The binder covered a patch of the resolvase/invertase-type recombinase catalytic domain-containing protein from Pedobacter, made up of an exposed strand, a neighboring helix and the loops around them. The binder was a nanobody, numbered here sequentially along its chain. All structures were computed, and each change in binding is a model's estimate of the interface rather than a measurement.

Target sequence: MKEEKFAFGYMRVDNVHDDSVVNEKLKQLKDHCDIHKIEMPMIFAENKAVSGNFTGNAWKDLEMTLAHAEGRVQSIIVNDRDSLTKDMGVYLLKERELKEKYGVTIDIADGKSLKIDHSKGISIN

Starting nanobody: EVQLVESGGGVVQPGGSLRLSCVASRITVSSNSMAWYRQTPGNQRDWLATILSNGILIYADSVKGRFTVSRDNAKNTVYLQMNSLRPEDTALYYCRDGNTNYWGQGTLVTVSS

Modelled complex:
């Protein structure tokens, strides 16, 4: 049988109840997934004011879900590295931990991938 | 905008059962991931269970074997069947749309003798 893997999205936003802010950041994740042919069936979002350095409630929910996903999650898609932590040491340690514990990598949706515009030829961003 | 309405909460004795419902609008529950959470006063929300859009079910250890998630696509509804209830299951129960991060308003479950 074909083994399917997917990704989870994680966002820190100014206000999770502000649809325009949430939708802007969510679009960035979805665009990344469309470009790279990644299925992202679930996202986790929380306010910047009460999170950071992998301490927020939505991050903890994400990790708990990973622990019970039986290795079916391939990656966590994020808007940028600062949406997780500004401390490179904390980032690298967590990245290693996620890989070792769950087999999961972090993908940053920064938009730096080759685009092909079929109507106008190949463009590079 | 997505709207989720939980219902089915109430007062039950320990060992009892309840089925909670989460009726969705402006999304199709068969094509969305849905999750159940609960919250006690003064505490953070706890994740309980998820049904992914592809049908995969994921349960927290605290409820595995006692709680079951299902959905009824014709009614656009997700259910949480809760069996063998304990006083510590007393909480406000929420459903969430995993694709867009919308939450319901919650339904109260009280387990006491």
């Amino acid at each position: 049988m074909k083994e399917e893997k997917f990704a989870f999205g994680y966002m820190r936003v100014d206000n999770v109840h502000d649809d325009s802010v949430v939708n802007e950041k969510l679009k960035q994740l979805k665009d990344h997934c469309d470009i790279h042919k990644i299925e992202m069936p679930m996202i986790f979002a929380e306010n910047k004011a009460v999170s950071g350095n992998f301490t927020g409630n939505a991050w903890k929910d994400l990790e708990m879900t990973l622990a019970h996903a039986e290795g079916r999650v391939q990656s966590i898609i994020v808007n940028d590295r600062d949406s997780l932590t500004k401390d490179m040491g904390v980032y690298l340690l967590k990245e290693r931990e996620l890989k070792e514990k769950y087999g999961v990598t972090i993908d940053i949706a920064d938009g730096k991938s080759l685009k092909i515009d079929h109507s106008k030829g190949i463009s590079i961003n | 905008e997505v709207q989720l309405v939980e219902s089915g909460g109430g007062v039950v004795q320990p060992g009892g059962s309840l089925r909670l419902s989460c009726v969705a609008s402006r999304i199709t529950v068969s094509s969305n991931s849905m999750a159940w959470y609960r919250q006690t006063p003064g505490n953070q929300r706890d994740w309980l269970a998820t049904i992914l859009s592809n049908g995969i079910l994921i349960y927290a250890d605290s409820v595995k074997g006692r709680f079951t998630v299902s959905r009824d696509n014709a009614k656009n509804t997700v259910y949480l069947q809760m069996n063998s209830l304990r006083p510590e299951d007393t909480a406000l129960y929420y459903c969430r749309d995993g694709n867009t991060n919308y939450w319901g308003q919650g339904t109260l479950v009280t387990v006491s003798s």

At the start, CDR1 and CDR3 hydrogen-bonded to the target backbone at P41 and I43. CDR2 covered target F6, M42, H68 and A69, while the framework met the helix at D61, M64 and H68. Each variant was built on the current lead, initially this design, and compared with it.

## Variant 1: N101F

With N101F, predicted binding deteriorated. The CDR3 asparagine had rested against target I43 and A45, and with phenylalanine the complex could not be placed reliably. The ring may have been too bulky to lie beside the strand.

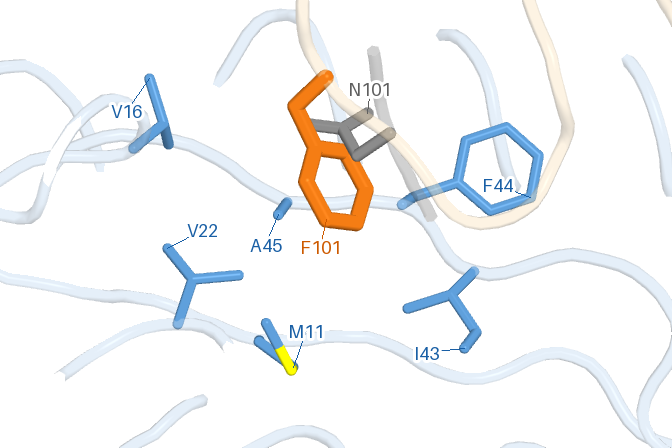
N101F near target V22, I43 and A45, with the old side chain gray, the new one orange and target residues blue. The close-ups each come from a single predicted structure, whose polar contacts are dashed; the text goes by what most predictions agree on, which may be fewer bonds.

## Variant 2: G98F

Once G98F was introduced, binding was expected to stay about level. The CDR3 glycine's backbone hydrogen bond to target I43 gave way to ring contacts with M42, F44 and D61. The nanobody shifted, bringing CDR2 against target P41 and E39 while framework Y37 and Q44 lost contacts. Gains and losses apparently canceled, and the lead stayed.

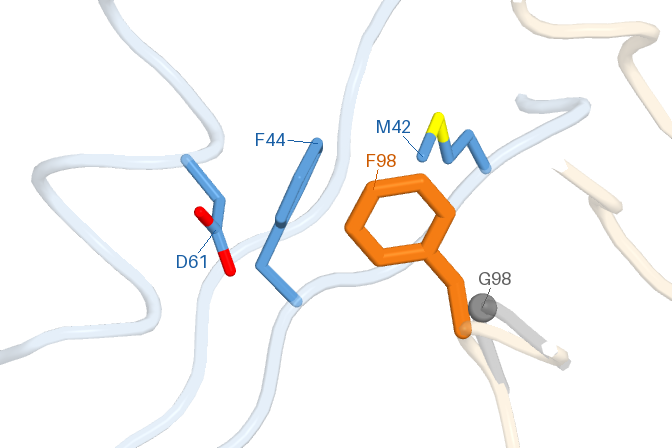
G98F with target M42, F44 and D61, the old binder laid onto the new pose.

## Variant 3: I58T/T100F

In the presence of I58T/T100F, modelled binding appeared diminished. I58 in CDR2 had covered target H68 and A69, while T100 in CDR3 only grazed I43. No dependable pose emerged. Threonine offers the helix less nonpolar surface than isoleucine, but this pair could not separate that cost from the effect of the new ring.

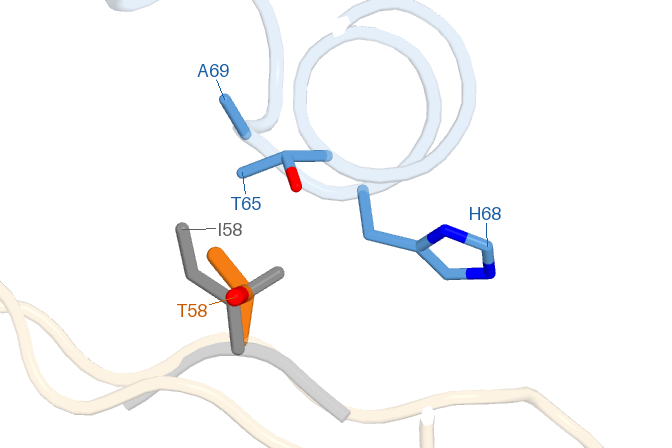
I58T beside target T65, H68 and A69.

## Variant 4: S53K/I58V

S53K/I58V was predicted to be a worse binder. In CDR2, lysine replaced a glancing contact with target P41 by a salt bridge to E39, while the shorter valine kept target H68 but lost A69. Either substitution could have been responsible, and the new charge pair did not ensure a gain.

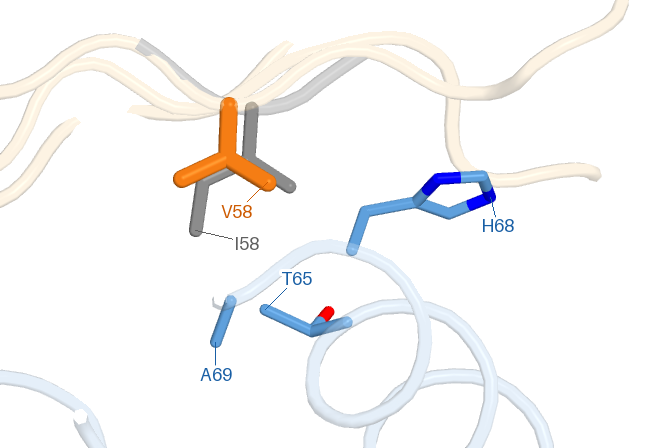
I58V beside target T65, H68 and A69.

## Variant 5: R96F/G98M

For R96F/G98M, the computed interaction suffered badly. Both original CDR3 residues had hydrogen-bonded to the backbone of target I43, and the variant had no trustworthy pose. Since position 98 had already tolerated a large side chain, suspicion fell on losing the arginine, whose hydrogen bond phenylalanine cannot supply.

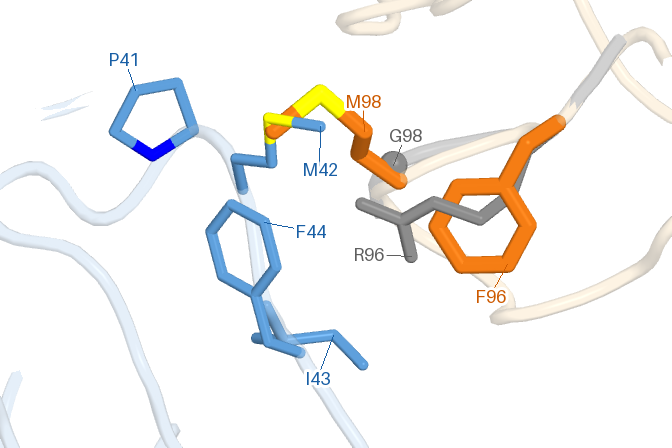
R96F/G98M near target P41, M42, I43 and F44, the variant laid onto the earlier design's pose.

## Variant 6: S33I

With S33I included, the binder was predicted to underperform the current lead. The CDR1 serine had hydrogen-bonded to the backbone of target P41 and touched M42. Isoleucine left the docking uncertain, perhaps because a branched side chain without a hydroxyl fitted poorly so close to the target backbone.

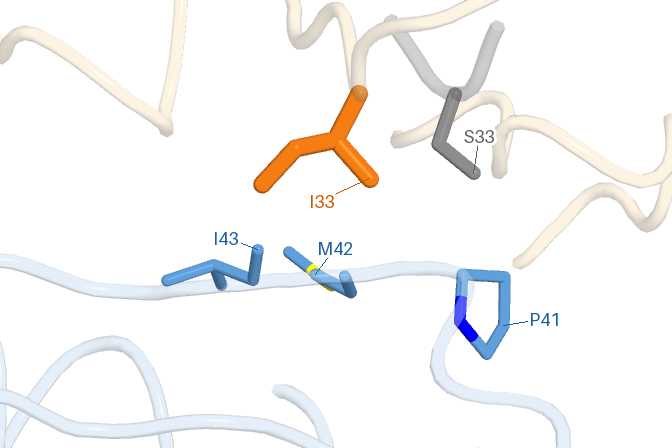
S33I beside target P41, M42 and I43.

## Variant 7: G98P

For G98P, predicted binding was essentially unchanged. Proline, which has no backbone NH, lost the hydrogen bond to target I43 and leaned on M42. As with G98F, the nanobody shifted, gaining CDR2 contacts at target P41 and shedding framework contacts. The glycine's bond thus seemed replaceable, though the lead did not change.

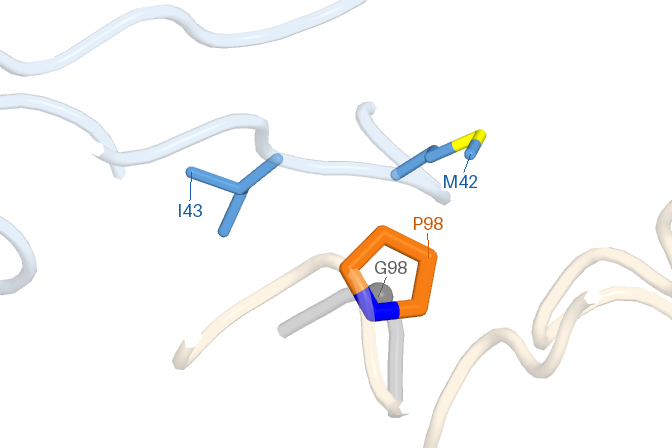
G98P with target M42 and I43, the old binder laid onto the new pose.

## Variant 8: L52P

Once L52P was made, binding was expected to fall sharply. The CDR2 leucine had lain against target F6 and M42, and the proline variant found no convincing placement. Proline probably removed useful hydrophobic contact and may also have distorted the loop.

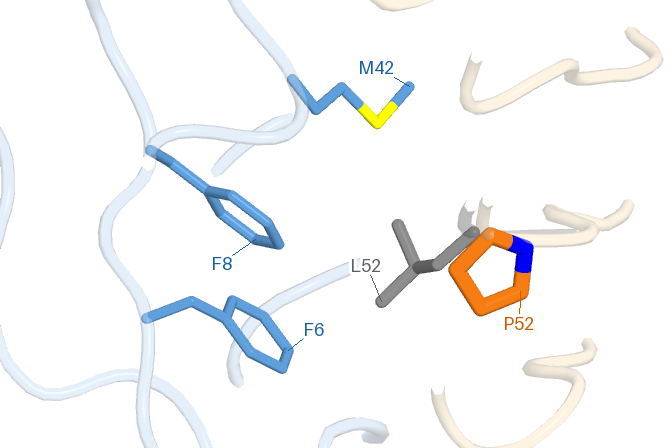
L52P near target F6, F8 and M42, the variant laid onto the earlier design's pose.

## Variant 9: T100F

In the presence of T100F alone, modelled binding appeared enhanced. Where threonine had brushed target I43, the ring reached V22 and L26, plausibly burying nonpolar surface that had gone unused. CDR2 gained contacts with target P41 and E39, while framework Q44 left target N57. This became the current lead, and it pointed to I58T as the liability in variant 3.

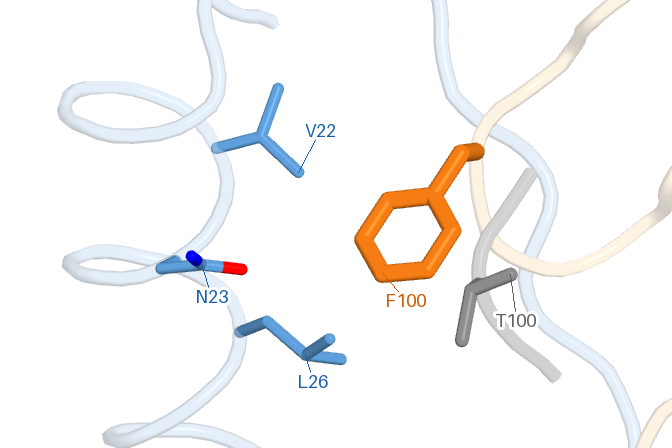
T100F with target V22, N23 and L26.

## Variant 10: T28S/N99S

T28S/N99S was predicted to be a better binder. Position 28 in CDR1 made no lasting target contact with either residue. In CDR3, asparagine had only skimmed target M42 and I43, whereas serine settled against I43. A smaller residue may have fitted the strand more closely, although neither substitution was tested alone. Both were carried forward.

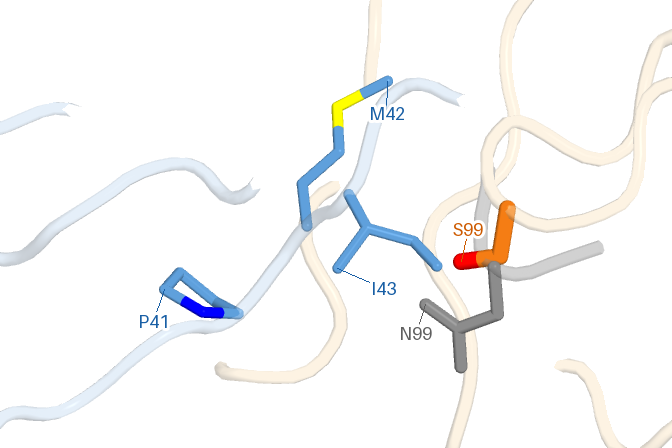
N99S beside target P41, M42 and I43.

## Variant 11: S31G/N32T

For S31G/N32T, the computed interaction suffered. Neither CDR1 position held a steady contact with the target before or after, so the contacts did not explain the loss.

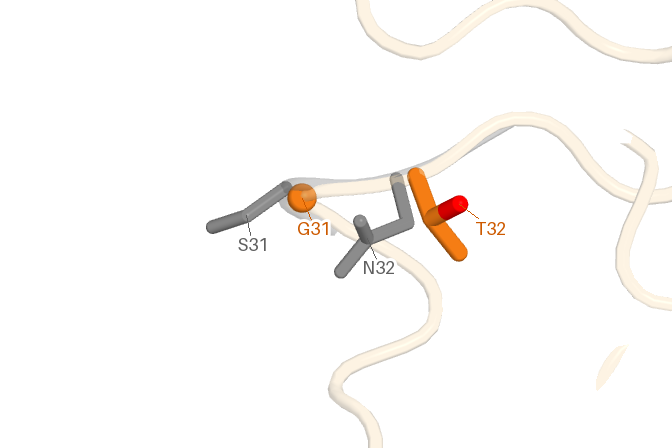
S31G/N32T, with no target residue close enough to draw.

## Variant 12: G98Q/F100T

With G98Q/F100T included, the binder was predicted to fall far short of the current lead. Glutamine contacted target M42, which glycine had only grazed. Threonine, however, lost the contact that F100 made with target V22 and its backbone hydrogen bond to H17. Given variant 9, removing the ring was the likelier cause.

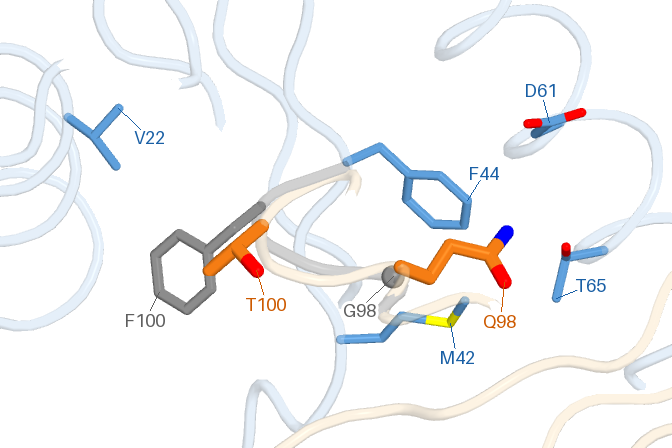
G98Q/F100T with target V22, M42, F44 and D61.

## Variant 13: S33R/S53N

With S33R/S53N, predicted binding deteriorated greatly. In the lead, binder S33 touched target M42, and S53 hydrogen-bonded to P41 through both backbone and side chain. The variant could not be docked with confidence. Larger residues may have crowded this close approach, consistent with S33I, but their separate effects were unresolved.

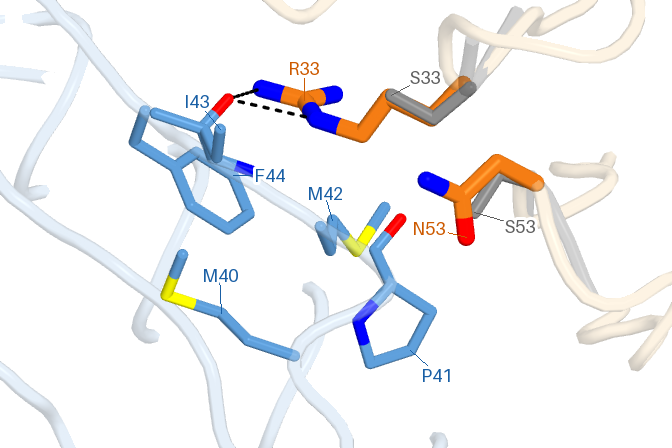
S33R/S53N near target P41, M42 and I43.

## Variant 14: R96W/N101R

Once R96W/N101R was introduced, binding was expected to drop steeply. Tryptophan gave up the salt bridge that binder R96 now made with target D61 and scarcely reached M42 and F44. The new R101 traded a backbone hydrogen bond to target H17 for contacts with V16 and V22 and a salt bridge to D19. Binder S53, S99 and F100 each lost an interaction, suggesting that the new contacts came at the expense of the established fit.

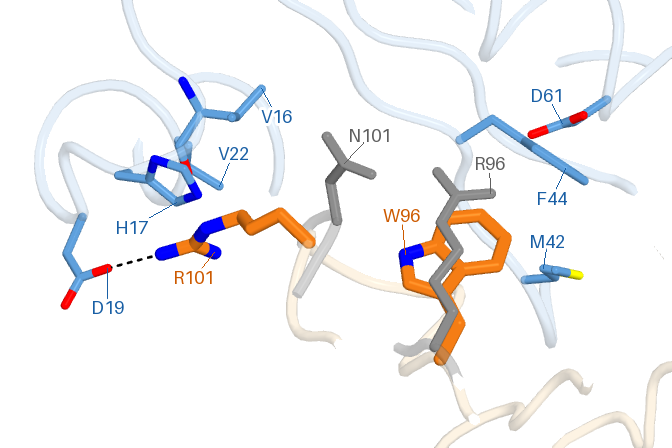
R96W/N101R with target V16, D19, V22, M42, F44 and D61.

## Variant 15: L52P/G98L

In the presence of L52P/G98L, modelled binding appeared greatly diminished. Binder L52 by now spanned target F6, F8, P41 and M42, while G98 only skirted the strand. No reliable pose remained. The proline had been similarly damaging alone, so little could be learned about leucine at 98.

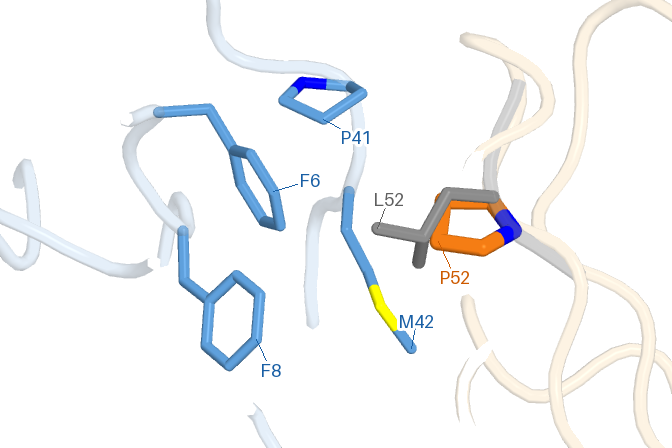
L52P near target F6, F8, P41 and M42.

## Variant 16: N32T

N32T alone was predicted to be a worse binder. Neither residue engaged the target steadily, but binder S53 lost its packing against target P41. The asparagine may have supported the neighboring CDR2 loop, and its replacement could account for the loss in variant 11.

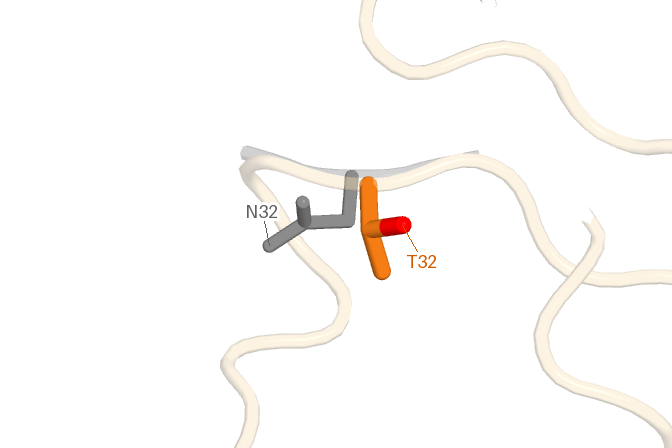
N32T, with no target residue close enough to draw.

## Variant 17: L52I/N101S

For L52I/N101S, the computed interaction suffered heavily. Isoleucine kept target F6 and P41 but lost F8 and M42, and serine at 101 lost the backbone hydrogen bond to target H17. Binder S53 also let go of P41, and new framework contacts with the helix did not compensate. Leucine's shape may have mattered as well as its hydrophobicity, though the two substitutions were not separated.

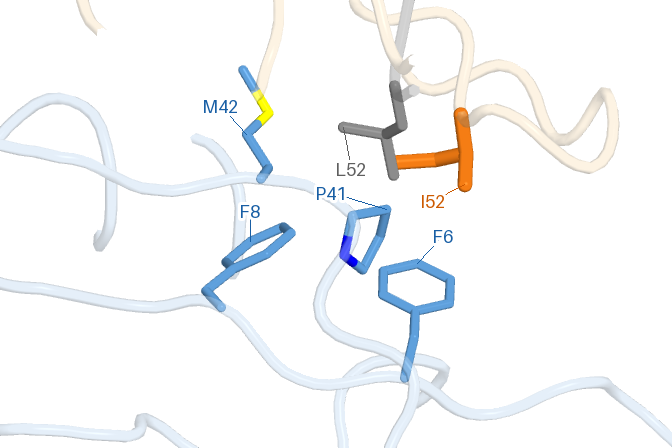
L52I with target F6, F8, P41 and M42.

## Variant 18: V29I/G98A

With V29I/G98A included, the binder was predicted to outbind the current lead. Position 29 remained without steady target contact, and alanine only brushed target M42. Binder S33 regained its hydrogen bond to target P41, but so it had in several weaker variants, leaving the gain largely unexplained. Alanine may have stiffened CDR3, or isoleucine steadied CDR1. Both were carried forward.

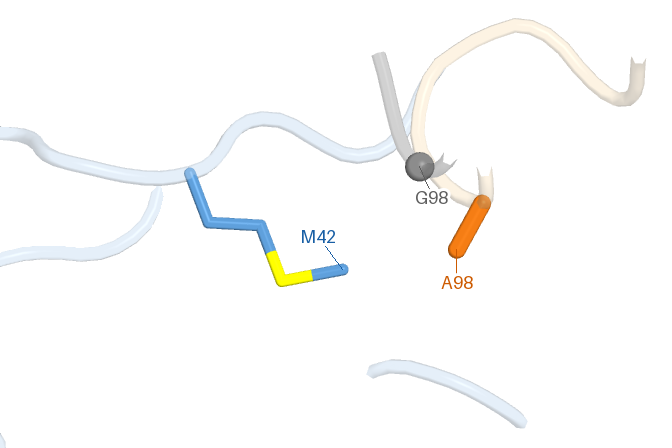
G98A beside target M42.

## Variant 19: Y59P/F100S

With Y59P/F100S, predicted binding deteriorated sharply. Position 59 in CDR2 only grazed target H68 with either residue. Serine at 100 lost the ring's contacts with target V22, I43 and A45, along with the backbone hydrogen bond to H17. The nanobody shifted, and S53 lost its bonds to target P41. This again suggested dependence on F100, although the proline could have contributed.

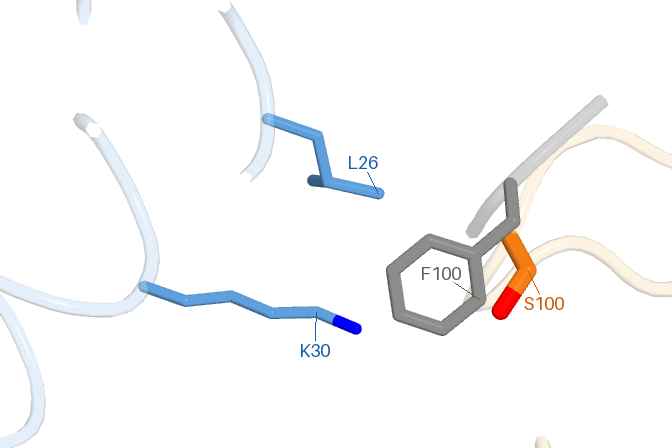
F100S with target L26 and K30, the old binder laid onto the new pose.

## The resulting design

The best design was variant 18, carrying T28S/V29I/G98A/N99S/T100F. It was predicted to bind far better than the start, with moderate confidence in the modelled interface.

Final nanobody: EVQLVESGGGVVQPGGSLRLSCVASRISISSNSMAWYRQTPGNQRDWLATILSNGILIYADSVKGRFTVSRDNAKNTVYLQMNSLRPEDTALYYCRDASFNYWGQGTLVTVSS

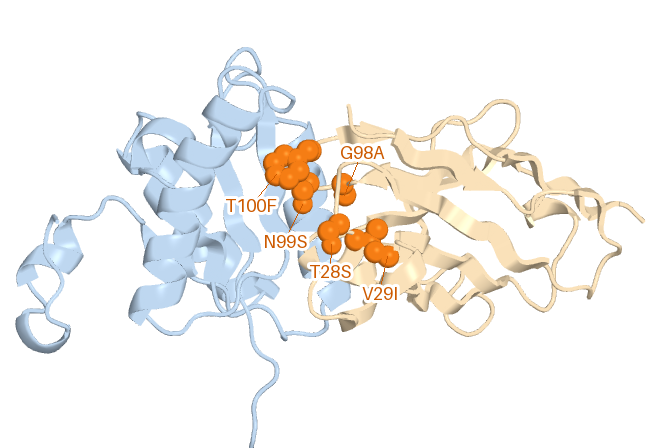
The final complex, with the target pale blue, the binder pale orange and side chains that differ from the start as orange spheres.

## What the target favored

The predictions favored small polar residues along the target backbone from P41 to A45, flanked by hydrophobic contacts. Binder S33 and S53 hydrogen-bonded to target P41, and S99 to I43 and A45. On one side, phenylalanine at binder position 100 covered target V22, I43 and A45, and it was the only substitution shown to help alone. On the other, binder L52 spanned target F6, F8, P41 and M42. Along the helix, binder W47 met target M64 and H68, and full-length I58 reached H68 and A69. Salt bridges joined binder R96 to target D61 and binder K64 to target E70, although K64 and W47 were never varied.

The predictions disfavored bulk at binder position 33, proline at 52, phenylalanine at 101 and threonine at 32, even though that last position made no steady target contact. Variants that shortened I58, enlarged S53, put an aromatic residue at 96 or replaced F100 with a small polar one also fared worse, always alongside a second substitution. Position 98 was comparatively tolerant, with alanine in the best design. New salt bridges to target E39 or D19 appeared only in weaker variants, so the predictions favored preserving the close fit along the strand over adding charges at its margins.